The target is a ribosomal-protein-alanine acetyltransferase from Stappiaceae. The site on it combines an exposed strand edge, where a binder can pair backbone to backbone, with a neighbouring helix whose leucines form a hydrophobic patch bordered by charged residues.

Target sequence: MSYVEISFADEAEKASTSRAIEDRLLQSLAKENKQANNDEFILKATDENGHLLGGLRASTSYHWLLIKTLWVDDAVRGGGLGSRLVELAELEAKRLGCHGAWLDTSNETARKFYQGLGYQDFGVLGNRPDQALPDHRRWFMKKDL

The starting design is a 77-residue minibinder: DDDDDDDEDVTERAEVDLDIDKDGNARLKLRFQDLDGSYSFTILRKRQGEQAAEFLEEFKEWAKENKIAVKTRTKRR

In silico complex, binder last:
Amino acid sequence: MSYVEISFADEAEKASTSRAIEDRLLQSLAKENKQANNDEFILKATDENGHLLGGLRASTSYHWLLIKTLWVDDAVRGGGLGSRLVELAELEAKRLGCHGAWLDTSNETARKFYQGLGYQDFGVLGNRPDQALPDHRRWFMKKDL
Amino acid sequence: DDDDDDDEDVTERAEVDLDIDKDGNARLKLRFQDLDGSYSFTILRKRQGEQAAEFLEEFKEWAKENKIAVKTRTKRR
Repeated sequence: MSYVEISFADEAEKASTSRAIEDRLLQSLAKENKQANNDEFILKATDENGHLLGGLRASTSYHWLLIKTLWVDDAVRGGGLGSRLVELAELEAKRLGCHGAWLDTSNETARKFYQGLGYQDFGVLGNRPDQALPDHRRWFMKKDL
Repeated sequence: DDDDDDDEDVTERAEVDLDIDKDGNARLKLRFQDLDGSYSFTILRKRQGEQAAEFLEEFKEWAKENKIAVKTRTKRR
């Protein structure tokens, strides 16, 4: 073993390097765990003209749904679109064999939204009063499916 | 399957378009009426027709529990 070089990937190679790393990890996990079902899906919501009004990015792993992204256009917030996106994601996760769902958010309004859908906190990252952004919080939330 | 279905118990309607291409890939589009506005929901995933059919069965069961009337249309190309 002559040497190991460690460097930051530049912008041009980030996507390909990320895929290579992920592929190697998935190969390792497949050897060790036969139930590592790694699915991904996206829900999109559009109006009658096909304009994007909301979306949800999700993945599944080891029978848990991870909600990665939920976005609803400000113009249609509060009309139930976000709730419906989460409900459909949970239903797809159940079809895929998930028994739980989790997410994290740094937005207190989003936290209350998920609480209304049955999610509960299981962890919080916070900053100390002497650190930058001392009021920042990140909540980790989960729900049994 | 199509038992008594008294629509007086529903609070919302949904239409399901099941679109099957010539390679057998299925795509579900869900439209909910009676939300504020009319929205179409699409699940984007690596797909086989079997997965779409399985989701549709889960969706129908979920819709019944939530008093949503479902109408399904199938289109083959």

All structures here are computational predictions, and each outcome comes from scoring the modelled interface, with nothing measured.

At the outset, Ser40, Thr42 and Leu44, in and just after the binder's third strand, hydrogen-bond to the target's backbone, while the binder's helix lies against target Leu88, Leu91 and Arg95. Each round mutates the reference, meaning the best binder so far, and is judged against it.

The first round changes phenylalanine 41 to isoleucine, which is predicted to strengthen binding. This third-strand position keeps its contacts with target Ala45, Arg84, Leu85 and Leu88 but gives up Leu81, and binder Tyr39 gains a hydrogen bond to target Arg84. Branched isoleucine suits a strand and may fit the hydrophobic patch more comfortably than the ring. The mutant becomes the reference.

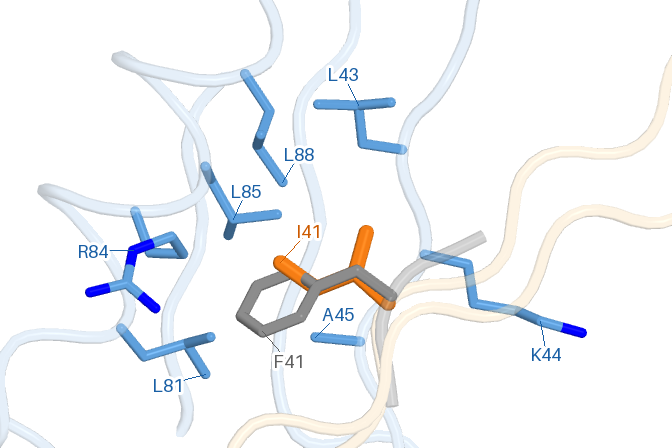
Phenylalanine 41 (gray) to isoleucine (orange), with target Leu43, Ala45, Leu81, Arg84, Leu85 and Leu88 in blue. Each close-up shows one of several predicted models, with close polar atoms joined by dashes; the text follows the consensus of the predictions, so the two can differ.

Mutating serine 38 to lysine leaves predicted binding about the same. On the same strand, a hydrogen bond to target Glu48 becomes a salt bridge. One polar contact may simply be worth about as much as the other, and serine stays.

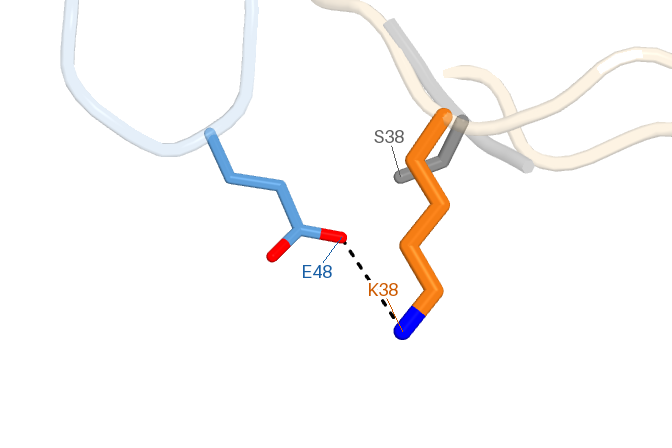
Serine 38 to lysine, beside target Glu48.

With phenylalanine 55 to histidine, the modelled interaction gets much weaker. From the binder's helix, phenylalanine rests against target Leu91 and Glu92, whereas histidine hydrogen-bonds to Glu92 and touches Arg95. Binder Glu58 and Phe59 also lose target Leu91, and binder Glu54 loses its salt bridge to target Arg95. A polar ring seems a poor cover for the leucine.

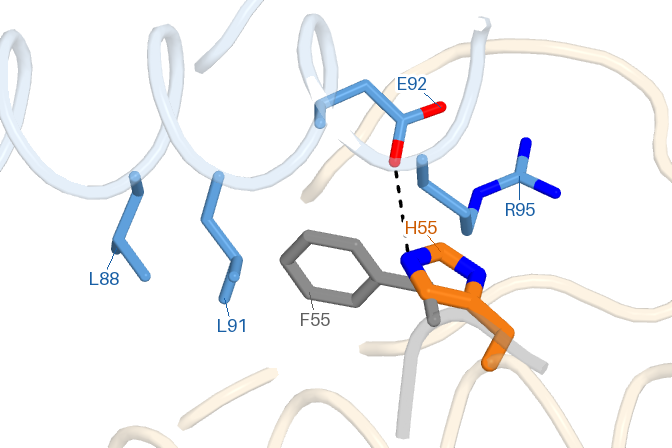
Phenylalanine 55 to histidine, with target Leu88, Leu91, Glu92 and Arg95.

The next round combines tyrosine 39 to phenylalanine with phenylalanine 55 to valine, and the result is far inferior by the score. The pair removes the hydroxyl available to target Arg84 and the ring that covers target Leu91. The mutant cannot be placed reliably on the target, so its contacts are unknown, and neither mutation can be blamed alone.

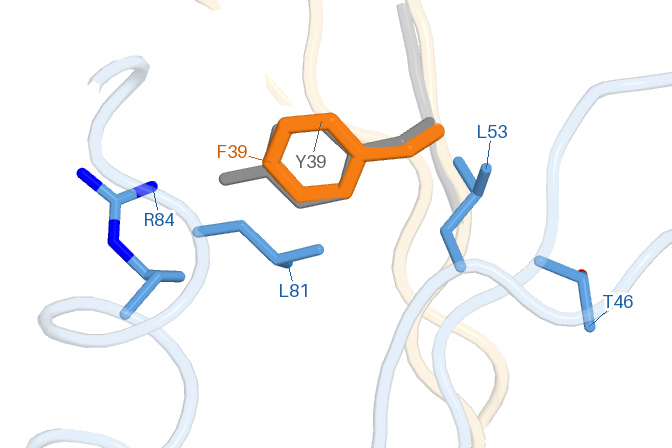
Tyrosine 39 to phenylalanine, with target Thr46, Leu53, Leu81 and Arg84.

Changing glutamate 54 to serine, in the binder's helix, is predicted to weaken binding. Serine touches target Arg95 but cannot replace the salt bridge that glutamate makes with it, which suggests that the negative charge matters here.

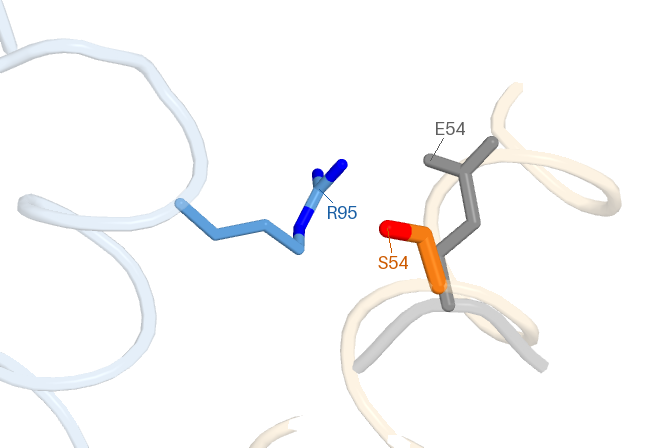
Glutamate 54 to serine, next to target Arg95.

Phenylalanine 55 to leucine greatly weakens the modelled interaction. Although hydrophobic, leucine trades target Leu91 and Glu92 for Arg95, and the neighbouring helix residues lose the same contacts as with histidine. A new backbone hydrogen bond from binder Lys46 to target Glu40 does not compensate. Hydrophobicity alone appears insufficient at this position.

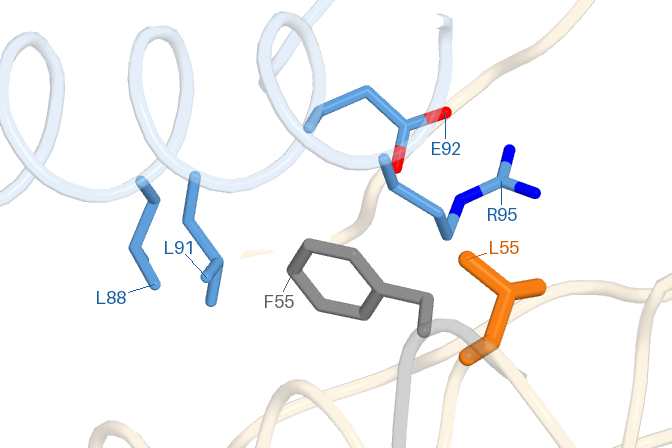
Phenylalanine 55 to leucine, with target Leu88, Leu91, Glu92 and Arg95.

Mutating glutamate 54 to tryptophan gives a design that is inferior by the score. The large ring lies against target Lys94 and Arg95, but the salt bridge is gone. Since a small and a large neutral residue both fall short, the missing charge is the likely cause.

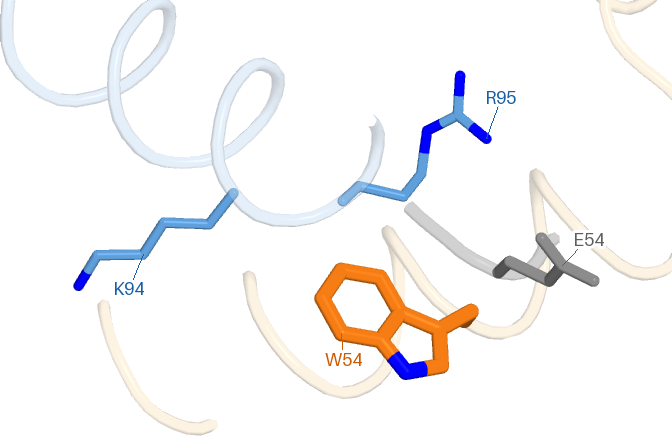
Glutamate 54 to tryptophan, beside target Lys94 and Arg95.

Back on the third strand, isoleucine 43 to arginine makes no real difference to predicted binding. Arginine keeps the contact with target Leu43 and adds a salt bridge to Glu92, but it also approaches the target's positively charged Arg95. Attraction and repulsion may cancel, and the reference is unchanged.

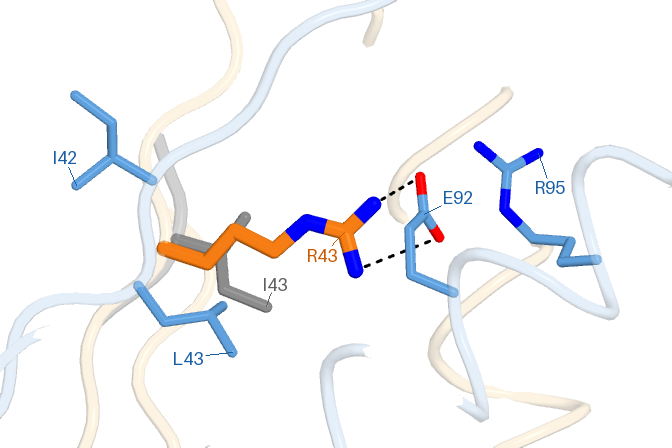
Isoleucine 43 to arginine, with target Ile42, Leu43, Glu92 and Arg95.

Phenylalanine 55 to alanine is predicted to weaken binding sharply. Alanine touches target Arg95 in place of Leu91 and Glu92, and once more the salt bridge from binder Glu54 disappears. Taken with histidine and leucine, this suggests that the phenyl ring both covers target Leu91 and holds the binder's helix where its other residues can make their contacts.

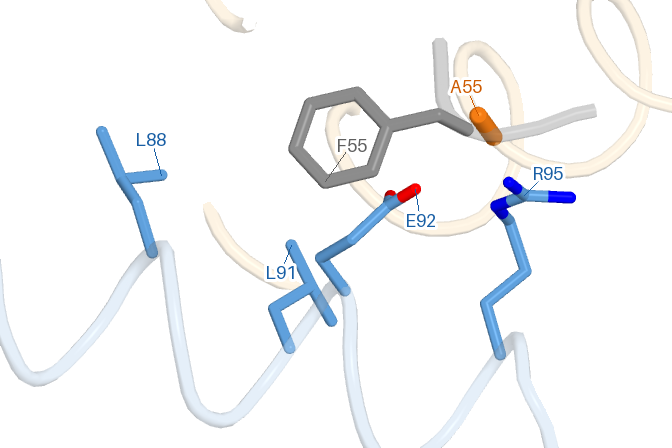
Phenylalanine 55 to alanine, with target Leu88, Leu91, Glu92 and Arg95.

One helical turn along, glutamate 58 to serine leaves the modelled interaction about as strong as before. Serine retains target Leu91 and lets go of Arg95. Unlike binder Glu54, this glutamate has no salt bridge to lose, which may explain the tolerance. The mutation is not kept.

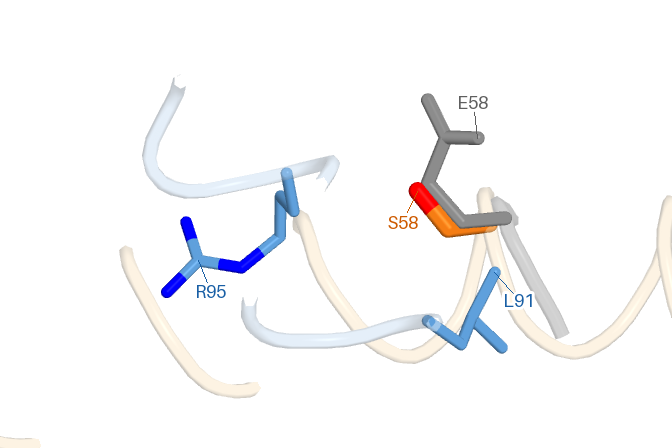
Glutamate 58 to serine, near target Leu91 and Arg95.

When the mutation is isoleucine 41 to alanine, the modelled interaction gets weaker. Isoleucine reaches target Ala45, Arg84, Leu85 and Leu88, while alanine makes no lasting contact, and binder Tyr39 loses its hydrogen bond to target Arg84. A methyl group is probably too small to fill the space between the target's strand and helix.

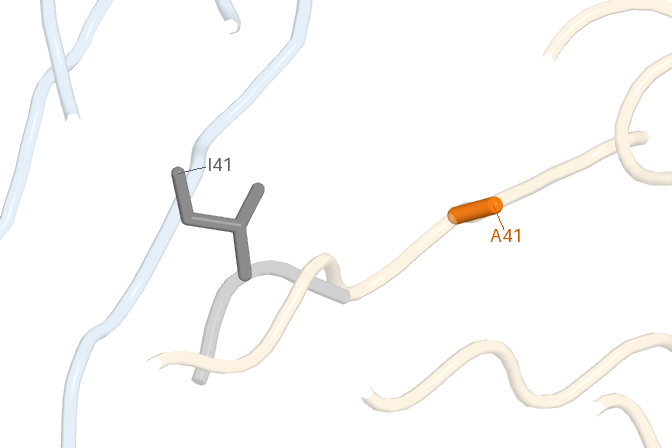
Isoleucine 41 to alanine, with the previous binder superimposed on the new pose and no target residue near enough to show.

Isoleucine 43 to tyrosine is superior by the score. Tyrosine keeps target Leu43, adds the target's Phe41 and Glu92, and hydrogen-bonds to that glutamate. Nearby, binder Arg45 switches its salt bridge from target Glu92 to Asp39. Like arginine, tyrosine is long enough to reach Glu92, but it brings no positive charge toward target Arg95, a plausible reason for the difference. The reference now carries Ile41 and Tyr43.

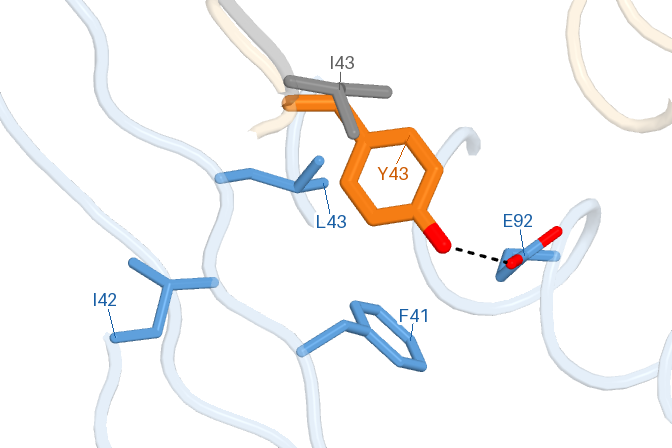
Isoleucine 43 to tyrosine, with target Phe41, Ile42, Leu43 and Glu92.

Changing glutamate 54 to proline makes the modelled interaction far weaker. Proline still touches target Arg95, but the salt bridge goes, as does the hydrogen bond from binder Gln51 to that arginine. Proline also lacks the backbone amide hydrogen that a helix relies on, so distortion may add to the cost of losing the charge.

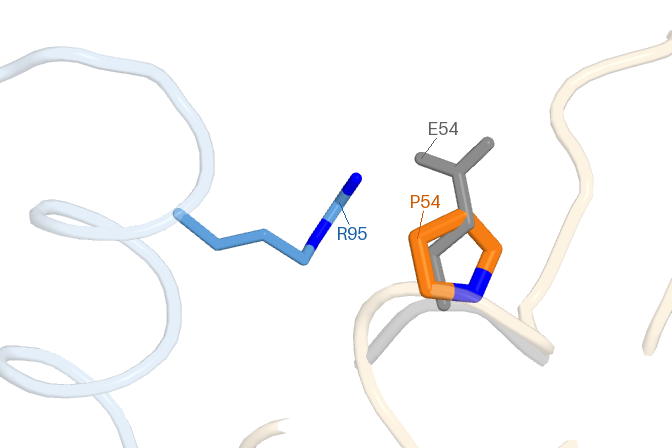
Glutamate 54 to proline, next to target Arg95.

Together, glutamate 12 to tryptophan and phenylalanine 59 to tyrosine are far inferior by the score. In the reference, Glu12 on the first strand forms a salt bridge with target Arg84, and Phe59 on the helix contacts target Leu88. The prediction yields no trustworthy arrangement for the mutant complex. Lost charge pairing or a hydroxyl in a hydrophobic spot could be responsible, but this round cannot separate them.

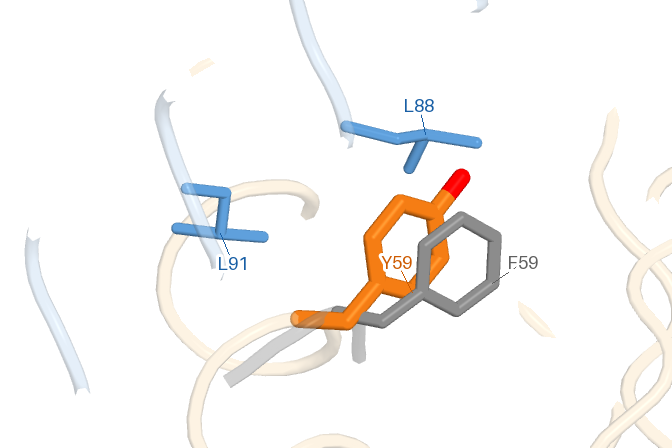
Phenylalanine 59 to tyrosine, with target Leu88 and Leu91.

Another pair, arginine 47 to tyrosine and glutamate 58 to leucine, is predicted to strengthen binding. In the loop after the third strand, arginine has no stable partner on the target, whereas tyrosine hydrogen-bonds to target Glu92 and lies against Arg95. On the helix, leucine keeps target Arg95 and exchanges Leu91 for Lys94, perhaps favoring the hydrocarbon stems of those two basic residues. Binder Tyr43 also moves its hydrogen bond from target Glu92 to the backbone of Leu88, and binder Leu44 regains its backbone pairing with target Ile42. Both mutations enter the reference, though their separate contributions are unknown.

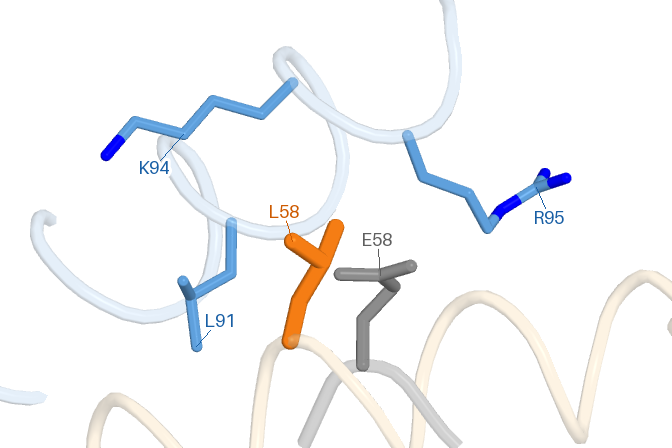
Glutamate 58 to leucine, with target Leu91, Lys94 and Arg95.

Tyrosine 39 to glutamate weakens the modelled interaction. From the third strand, tyrosine leans on target Leu81 and Arg84 and hydrogen-bonds to the arginine. Glutamate holds no consistent contact despite its complementary charge, and binder Ile41 loses target Leu43 and Leu85. The ring's reach and packing surface seem to count for more than charge here.

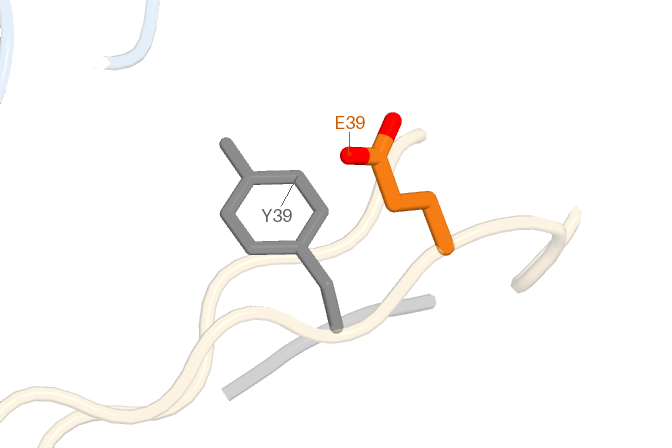
Tyrosine 39 to glutamate, with the previous binder overlaid on the new pose and no target residue within drawing range.

Combining threonine 42 to leucine with tryptophan 62 to isoleucine is predicted to weaken binding. Strand position 42 keeps its backbone hydrogen bond to target Lys44. On the helix, tryptophan spans target Arg84, Glu87 and Leu91, while isoleucine reaches only Leu91. That lost coverage is a plausible cause, although neither mutation is tested alone.

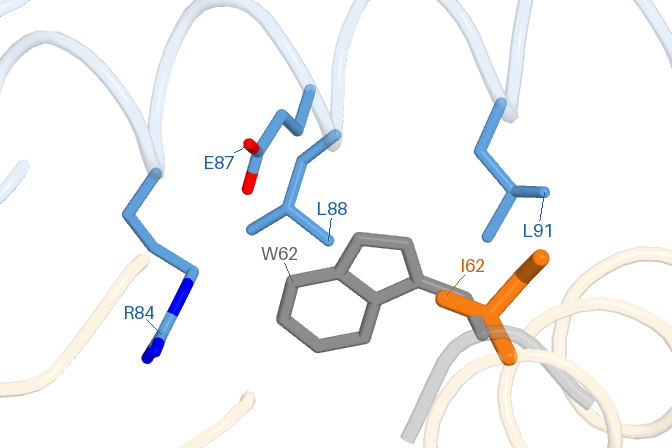
Tryptophan 62 to isoleucine, with target Arg84, Glu87, Leu88 and Leu91.

The best design overall therefore carries phenylalanine 41 to isoleucine, isoleucine 43 to tyrosine, arginine 47 to tyrosine and glutamate 58 to leucine. It is far superior to the starting design by the score, and its interface is predicted with confidence.

Final sequence: DDDDDDDEDVTERAEVDLDIDKDGNARLKLRFQDLDGSYSITYLRKYQGEQAAEFLELFKEWAKENKIAVKTRTKRR

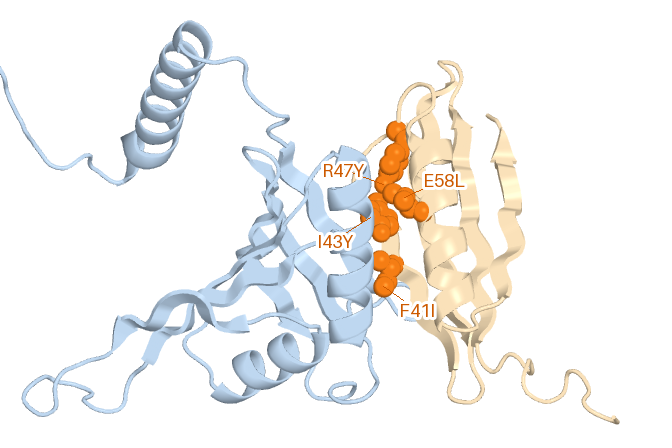
The final complex, with the target in pale blue, the binder in pale orange and the side chains that differ from the start as orange spheres.

For this target, the predictions favor a binder that pairs its backbone with target Ile42, Lys44 and Thr46 and covers the adjoining leucines. Along the binder's strand, they favor tyrosine at 39 against target Leu81 and Arg84, isoleucine at 41 to fill the hydrophobic patch, and tyrosine at 43 to combine packing with an uncharged hydrogen bond. On the binder's helix, they favor phenylalanine at 55 over target Leu91, glutamate at 54 opposite target Arg95 and, less certainly, a broad tryptophan at 62. Binder Tyr47 and Leu58 are favored as a pair, around target Glu92, Lys94 and Arg95.

The predictions argue against a smaller or more polar residue at binder position 55, a neutral residue and especially proline at 54, alanine at 41 and glutamate at 39. New salt bridges from 38 or 43 bring no predicted gain, so an opposite charge nearby is not by itself a reason to expect tighter binding.